Editing a minibinder against ribosome hibernation promoting factor

The target is ribosome hibernation promoting factor from Candidatus Marinimicrobia, or possibly one domain of it.

Target sequence: MFTGRHIPGPVDRINPITRTEATMRVEITARHLNVSDKMKQYVQDELNRLTKVFERIIDIHVIIEDAEAGQVKTELIVNVPGKTLTVEEKSRELTKAIDQVVGKMVRQLKKYKDKFKE

Starting minibinder: DERRENDLRALRAMLREDEKDPRQYRRKVMDYVELMAYFAKKEYGEEGVSPALRKLLAFVREYAEKLRSGDKEAIREVKRLIRELIRELEAEQ

Backbone model:
Amino acid sequence: MFTGRHIPGPVDRINPITRTEATMRVEITARHLNVSDKMKQYVQDELNRLTKVFERIIDIHVIIEDAEAGQVKTELIVNVPGKTLTVEEKSRELTKAIDQVVGKMVRQLKKYKDKFKE
Amino acid sequence: DERRENDLRALRAMLREDEKDPRQYRRKVMDYVELMAYFAKKEYGEEGVSPALRKLLAFVREYAEKLRSGDKEAIREVKRLIRELIRELEAEQ
């Protein structure tokens, strides 16, 4: 009980325990298939790239499900102030579907961002 | 360390797995192998993709349709290449 003084500046410091690089809230929903922890990490990496395009993303929801012809469908829903953006893709590989929906969303976010610049 | 142990656990499970649905098995194997290559490249560049991993990745990409349809020779070869990758990972300790 060395210092009768209260804790060291609790409200002004960055907690090192949360050293994640501004990780957004990402929710992944998988229907009728299993998504490994390594795949979840990949999804997180890819989706964090969206923050570099548009900083004011509120949250992201990824929906993954089996589709016909051995494909997997990926839907990416991004909530930003004033709008919800949605894209989807299908591929035989989940990694490709994720790459494709992220690419589409980057383009949509850039268009949305341009509406704030004059 | 932790990544290597997780990879060993996943690869060993793929060896034991009975392929009841070849399309799901192929997707699982392909996606995991692609991800191993992705993270290896991210951390160490192209040289981070080991010989065994590169060989397995090339096979799964080239024989994707045979794996999807459950071709038994293709599945046997994938499992042989997975064992080779496991041995490589165990030797790197």

Every structure and binding change here comes from a prediction, and none has been measured.

Q: How does F39S change predicted binding?

A: It impairs it severely. Phe39, on the binder's second helix, rests against Lys38, Gln41 and Tyr42 on a target helix. With serine, the model cannot place the binder reliably. A small polar side chain probably leaves bare the surface that the ring covered.

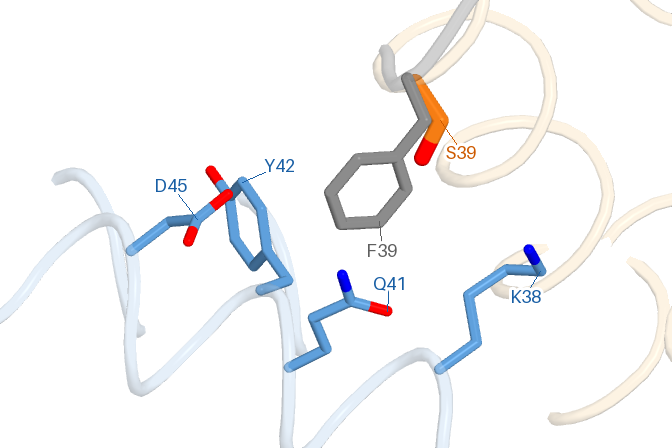
F39S laid onto the earlier pose near target Lys38, Gln41 and Tyr42, with the old side chain gray, the new one orange and target residues blue. Each close-up shows one of several predicted models, with close polar atoms joined by dashes; the text goes by what most predictions agree on, which may be fewer bonds.

Q: Is D7L a predicted improvement over the incumbent, the best design so far?

A: No, it is a long way behind. Asp7, on the binder's first helix, forms a salt bridge with target Lys38. Leucine has no charge to offer the lysine, and the predicted docking becomes uncertain.

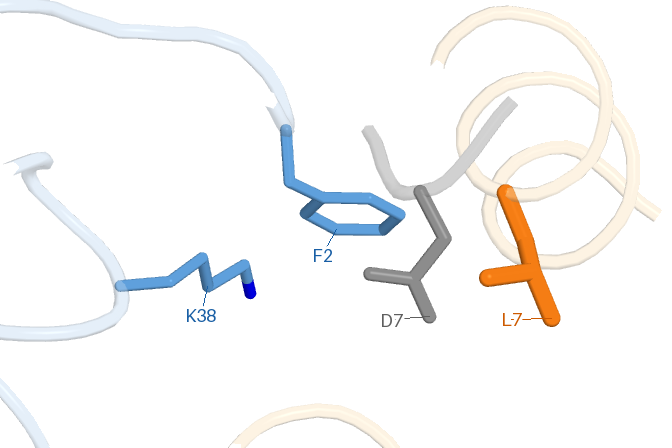
D7L beside target Phe2 and Lys38.

Q: Which is predicted to bind more strongly, D7P or the incumbent?

A: The incumbent, by a wide margin. Proline also gives up the bridge to target Lys38, and no dependable pose emerges. It may distort the helix too, but since helix-friendly leucine also fares badly, the missing negative charge is the simpler explanation.

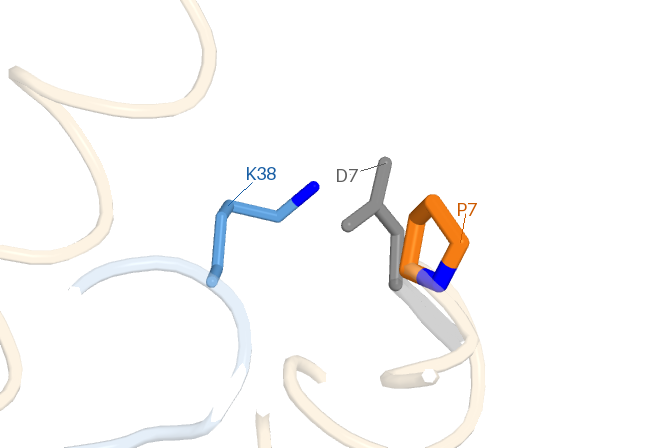
D7P laid onto the earlier pose beside target Lys38.

Q: Does R26Q+Y32L raise predicted binding?

A: It doesn't; it lowers it. Both positions lie on the binder's second helix, where Arg26 pairs with Glu93 in a target loop and Tyr32 leans on target Lys38. The variant loses a charge and an aromatic ring at once, and its placement is doubtful. Either loss could be responsible.

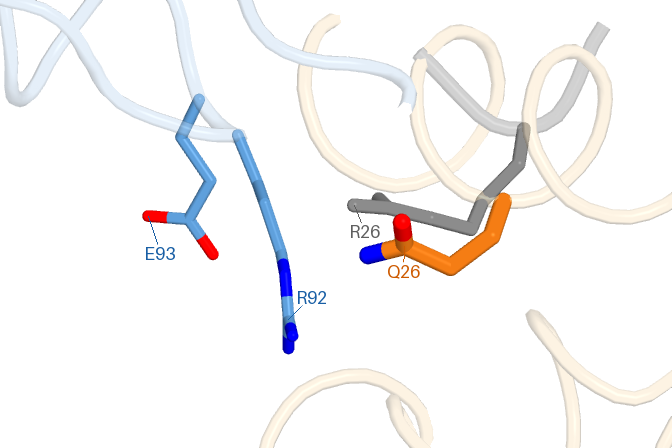
R26Q near target Arg92 and Glu93.

Q: Is Y32K expected to make this a weaker binder?

A: Yes, much weaker. The model no longer settles on a bound arrangement. Tyrosine offers a flat face to the long side chain of target Lys38, whereas lysine removes that face and may add repulsion between positive charges.

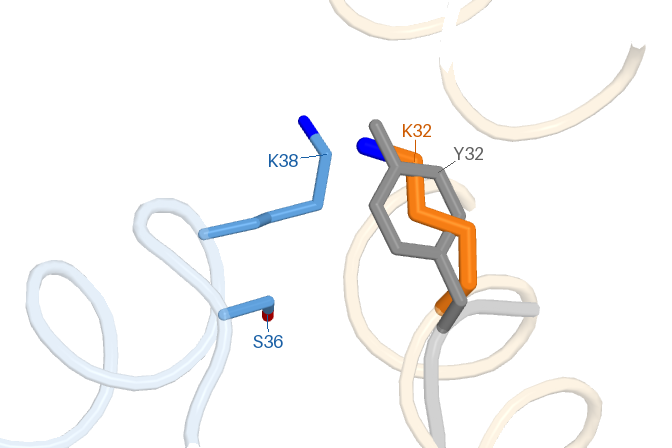
Y32K laid onto the earlier pose near target Ser36 and Lys38.

Q: Should R26A count as a predicted gain in binding?

A: No, it is a heavy loss. Alanine can neither reach target Glu93 nor match its charge, and the pose becomes unreliable. This edit tests binder Arg26 alone and suggests that its salt bridge helps hold the complex together.

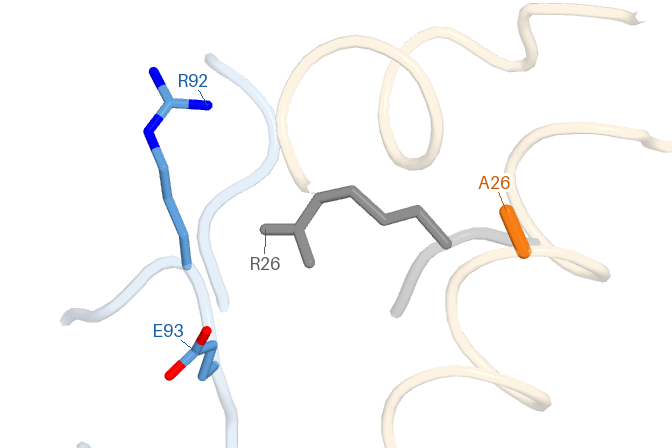
R26A near target Arg92 and Glu93.

Q: What is the predicted outcome of Y32Q?

A: Sharply impaired binding, with no convincing placement. Glutamine is neutral, so charge repulsion cannot be the whole story at binder position 32. What the glutamine, lysine and leucine variants all lack is the aromatic ring against target Lys38, which is probably what matters.

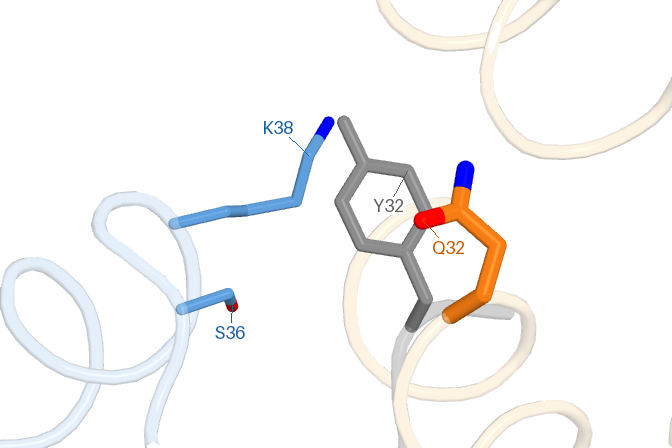
Y32Q near target Ser36 and Lys38.

Q: Does R9Y+K42R improve on the incumbent in the prediction?

A: No, it is a step backward. Binder position 9, on the first helix, makes no lasting contact with the target as either residue. On the second helix, Arg42 keeps the salt bridge that Lys42 makes with target Asp45. These contacts do not explain the decline, and neither edit can be singled out.

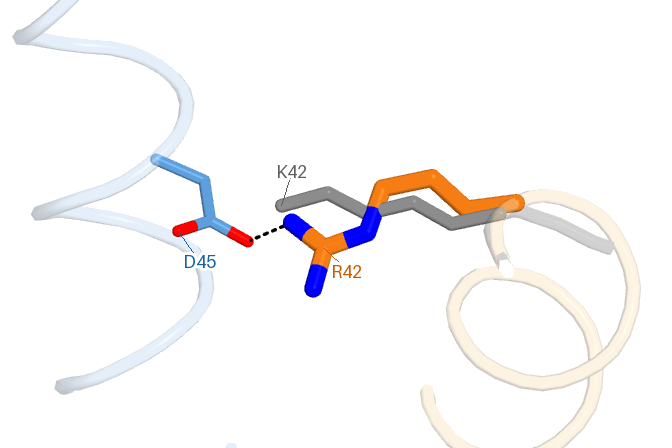
K42R beside target Asp45.

Q: How does K42E rank against the incumbent for predicted binding?

A: The incumbent looks far stronger. Glutamate puts a negative charge where binder Lys42 paired with target Asp45, and the docking loses its certainty. An attraction has probably become a repulsion.

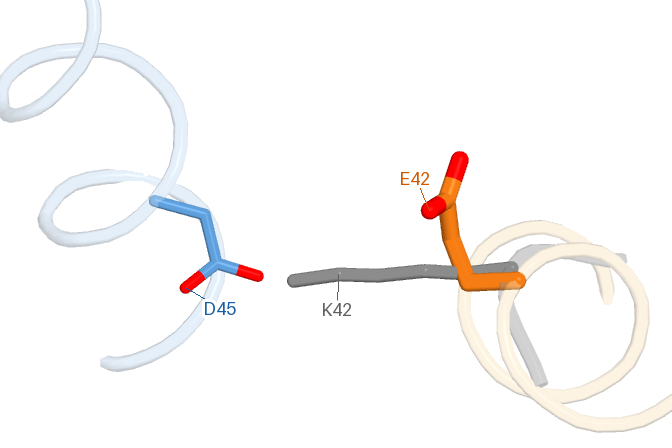
K42E laid onto the earlier pose beside target Asp45.

Q: Is N6E expected to raise binding?

A: It is, and the variant becomes the incumbent. Asn6, on the binder's first helix, has no stable contact with the target. Glu6 sits near target Asp37, a like charge, so its immediate surroundings do not explain the gain. Elsewhere, binder Arg23 now rests on target Ala69, and binder Arg27 on target Arg92 and Glu93. The benefit may come from a small shift in how the binder sits.

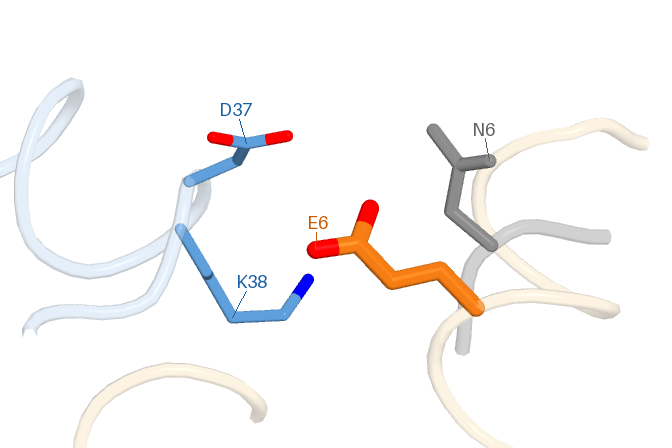
N6E near target Asp37 and Lys38.

Q: Does Y38W weaken predicted binding?

A: Yes, greatly. Tyr38, on the binder's second helix, lies against target Tyr42 and Asp45 and hydrogen bonds to the aspartate. With tryptophan, the model finds no trustworthy pose. The new ring is bulkier and lacks the hydroxyl, so shape or hydrogen bonding could be the problem.

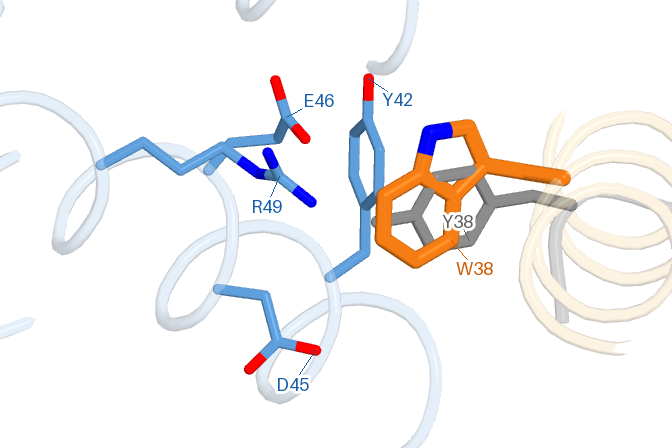
Y38W near target Tyr42, Asp45, Glu46 and Arg49.

Q: Should R68Y be considered a predicted gain of binding?

A: Yes, it gains binding and joins N6E in the incumbent. Arg68, on the binder's third helix, hydrogen bonds to the backbone of target Ala69 but also presses against the like charge of target Arg92. Tyrosine loses that hydrogen bond in this model and keeps the packing on Arg92. Replacing a repelling charge with an aromatic face, a good partner for arginine, plausibly accounts for the gain.

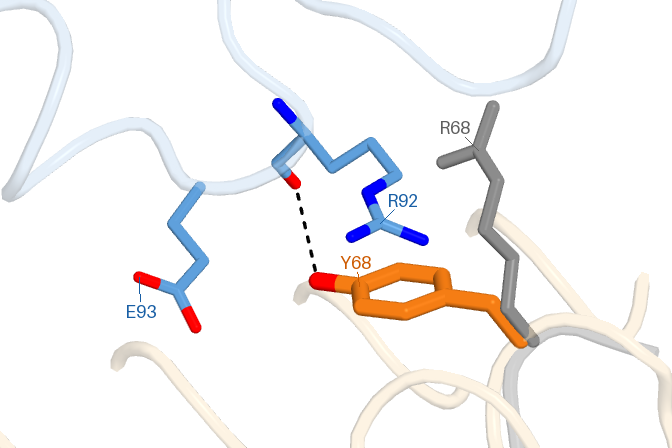
R68Y near target Arg92 and Glu93, with the old binder laid onto the new pose.

Q: What does Y32G+L35W do to predicted binding?

A: It impairs it badly, leaving the pose unresolved. Leu35, on the binder's second helix, nestles among target Lys38, Met39, Tyr42 and Thr95, where tryptophan may be too large. Glycine removes the Tyr32 ring and tends to loosen helices. Other replacements of Tyr32 already cost a great deal, so the effect of L35W itself remains unknown.

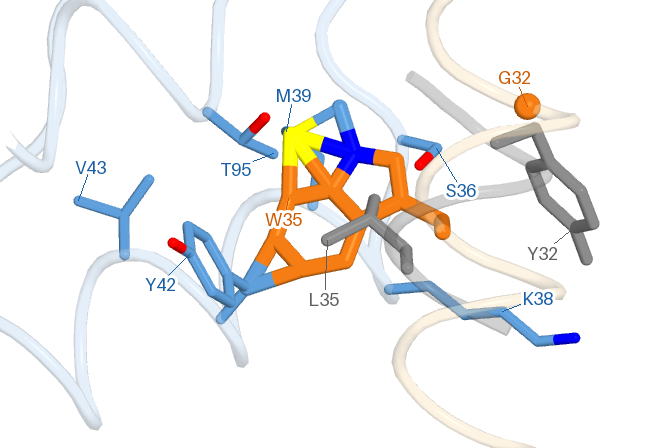
Y32G+L35W near target Lys38, Met39, Tyr42 and Thr95.

Q: Is E34R a predicted improvement over the incumbent?

A: No, it is on par, and the incumbent stays. Glu34, on the binder's second helix, only grazes target Thr95. Arginine forms a salt bridge with target Glu93, yet brings no net benefit. An exposed charge pair may do little more than repay the cost of shedding water.

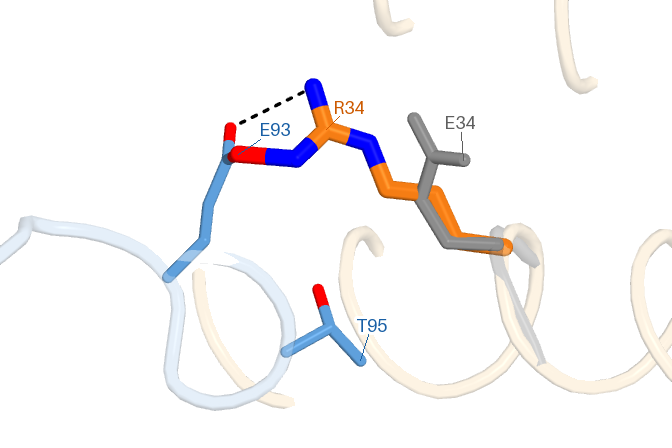
E34R near target Glu93 and Thr95.

Q: Between E34F and the incumbent, which is predicted to bind more strongly?

A: The variant appears stronger, so E34F is carried forward. Where glutamate hardly meets the target, phenylalanine settles against target Tyr42 and Thr95. Binder Tyr68 also picks up a hydrogen bond to target Glu93. Given that neither charged residue has the edge over the other, this spot seems to reward a ring covering nonpolar surface.

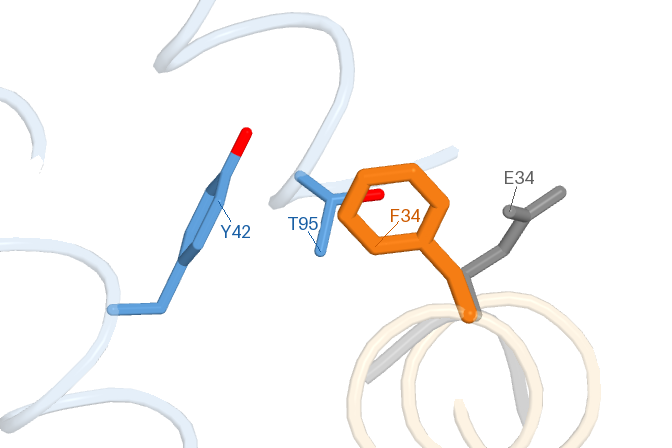
E34F beside target Tyr42 and Thr95.

Q: Does F34L+F39L increase predicted binding?

A: It doesn't; binding falls steeply. Binder Leu34 touches target Glu93 in place of Tyr42 and Thr95, while binder Leu39 merely brushes target Lys38. The binder seems to shift: its Gln24 meets target His32, Leu33 and Asn34, its Arg23 leaves target Ala69 and Gly70, and its Arg27 comes off target Arg92. The edits cannot be separated, but together they suggest that hydrophobicity alone does not replace these rings.

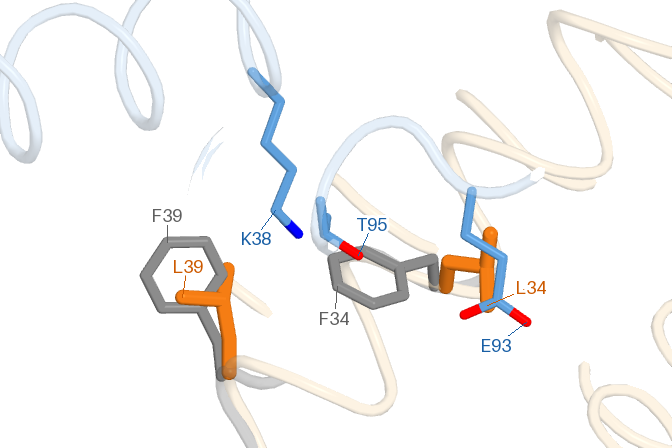
F34L+F39L near target Lys38, Glu93 and Thr95, with the old binder laid onto the new pose.

Q: Is the binder predicted to be weaker with D31N?

A: Yes, far weaker. Asp31, on the binder's second helix, tucks against target Met39, Glu93, Leu94 and Thr95. It hydrogen bonds to the backbone of Leu94 and Thr95 and to the threonine side chain. Asparagine is nearly the same size, yet the model cannot dock it with confidence. Backbone NH groups welcome a carboxylate, and exchanging one accepting oxygen for a donating amide group probably breaks that match.

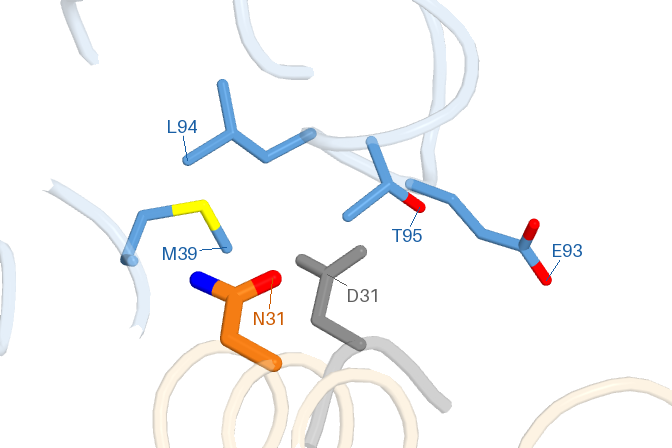
D31N near target Met39, Glu93, Leu94 and Thr95.

Q: Should L15A+E92Q count as a predicted gain of binding?

A: Yes, it gains binding, and both edits are kept. Binder position 15 lies on the first helix and binder position 92 in a loop, and neither holds a contact with the target before or after. Binder Arg26 regains its salt bridge with target Glu93 and lies against target Arg92 despite their like charges, while binder Tyr68 loses its hydrogen bond to Glu93. The effect looks indirect, and neither edit can take the credit alone.

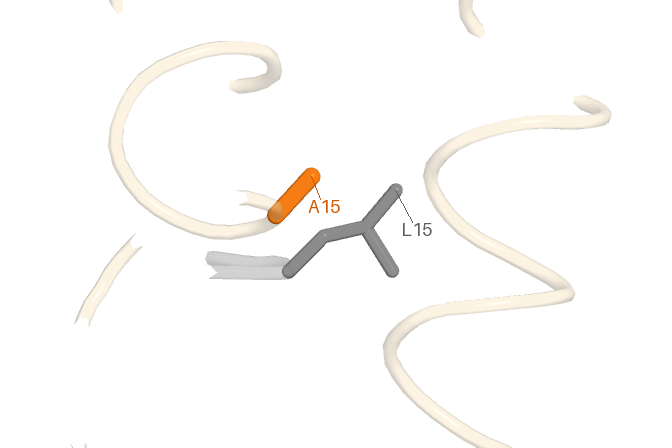
L15A, with no target residue close enough to be drawn.

The best design overall is N6E+L15A+E34F+R68Y+E92Q. It is predicted to bind far better than the starting minibinder, and its modelled interface is confident.

Final sequence: DERREEDLRALRAMAREDEKDPRQYRRKVMDYVFLMAYFAKKEYGEEGVSPALRKLLAFVREYAEKLYSGDKEAIREVKRLIRELIRELEAQQ

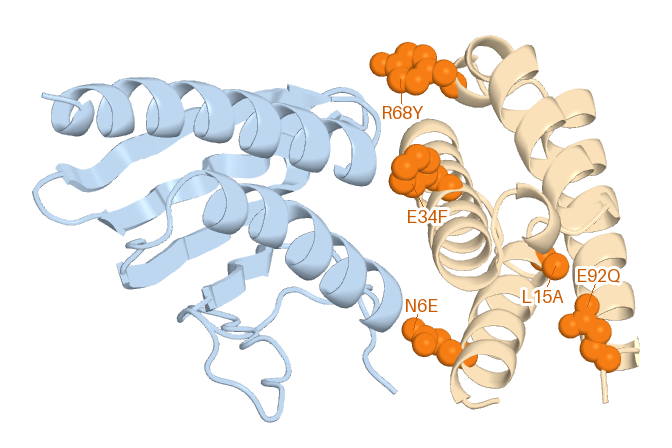
The whole final complex, with the target pale blue, the binder pale orange and the side chains that differ from the start as orange spheres.

The predictions favor a binder whose second helix carries most of the interface. They favor aspartate at binder position 31, facing the backbone of target Leu94 and Thr95, and aromatic rings along target Lys38 and Tyr42: tyrosine at binder positions 32 and 38, phenylalanine at 34 and 39. Binder Leu35 sits among these rings, though it is never changed alone.

Around that core, the model prefers complementary charges, with binder Asp7 facing target Lys38, binder Arg26 facing target Glu93, and binder Lys42 facing target Asp45. Binder Arg27 and Glu65 also form salt bridges, to target Asp66 and Arg92 respectively, but are untested. At binder position 68, tyrosine is preferred to arginine beside target Arg92, and in the final model it also hydrogen bonds to the backbone of target Ala69. Binder Glu6 and the Ala15 and Gln92 pair are favored for less clear reasons.

The predictions disfavor removing or reversing the tested charge pairs, trading the rings for nonaromatic side chains, enlarging binder Tyr38 to tryptophan, and replacing binder Asp31 even with its close relative asparagine.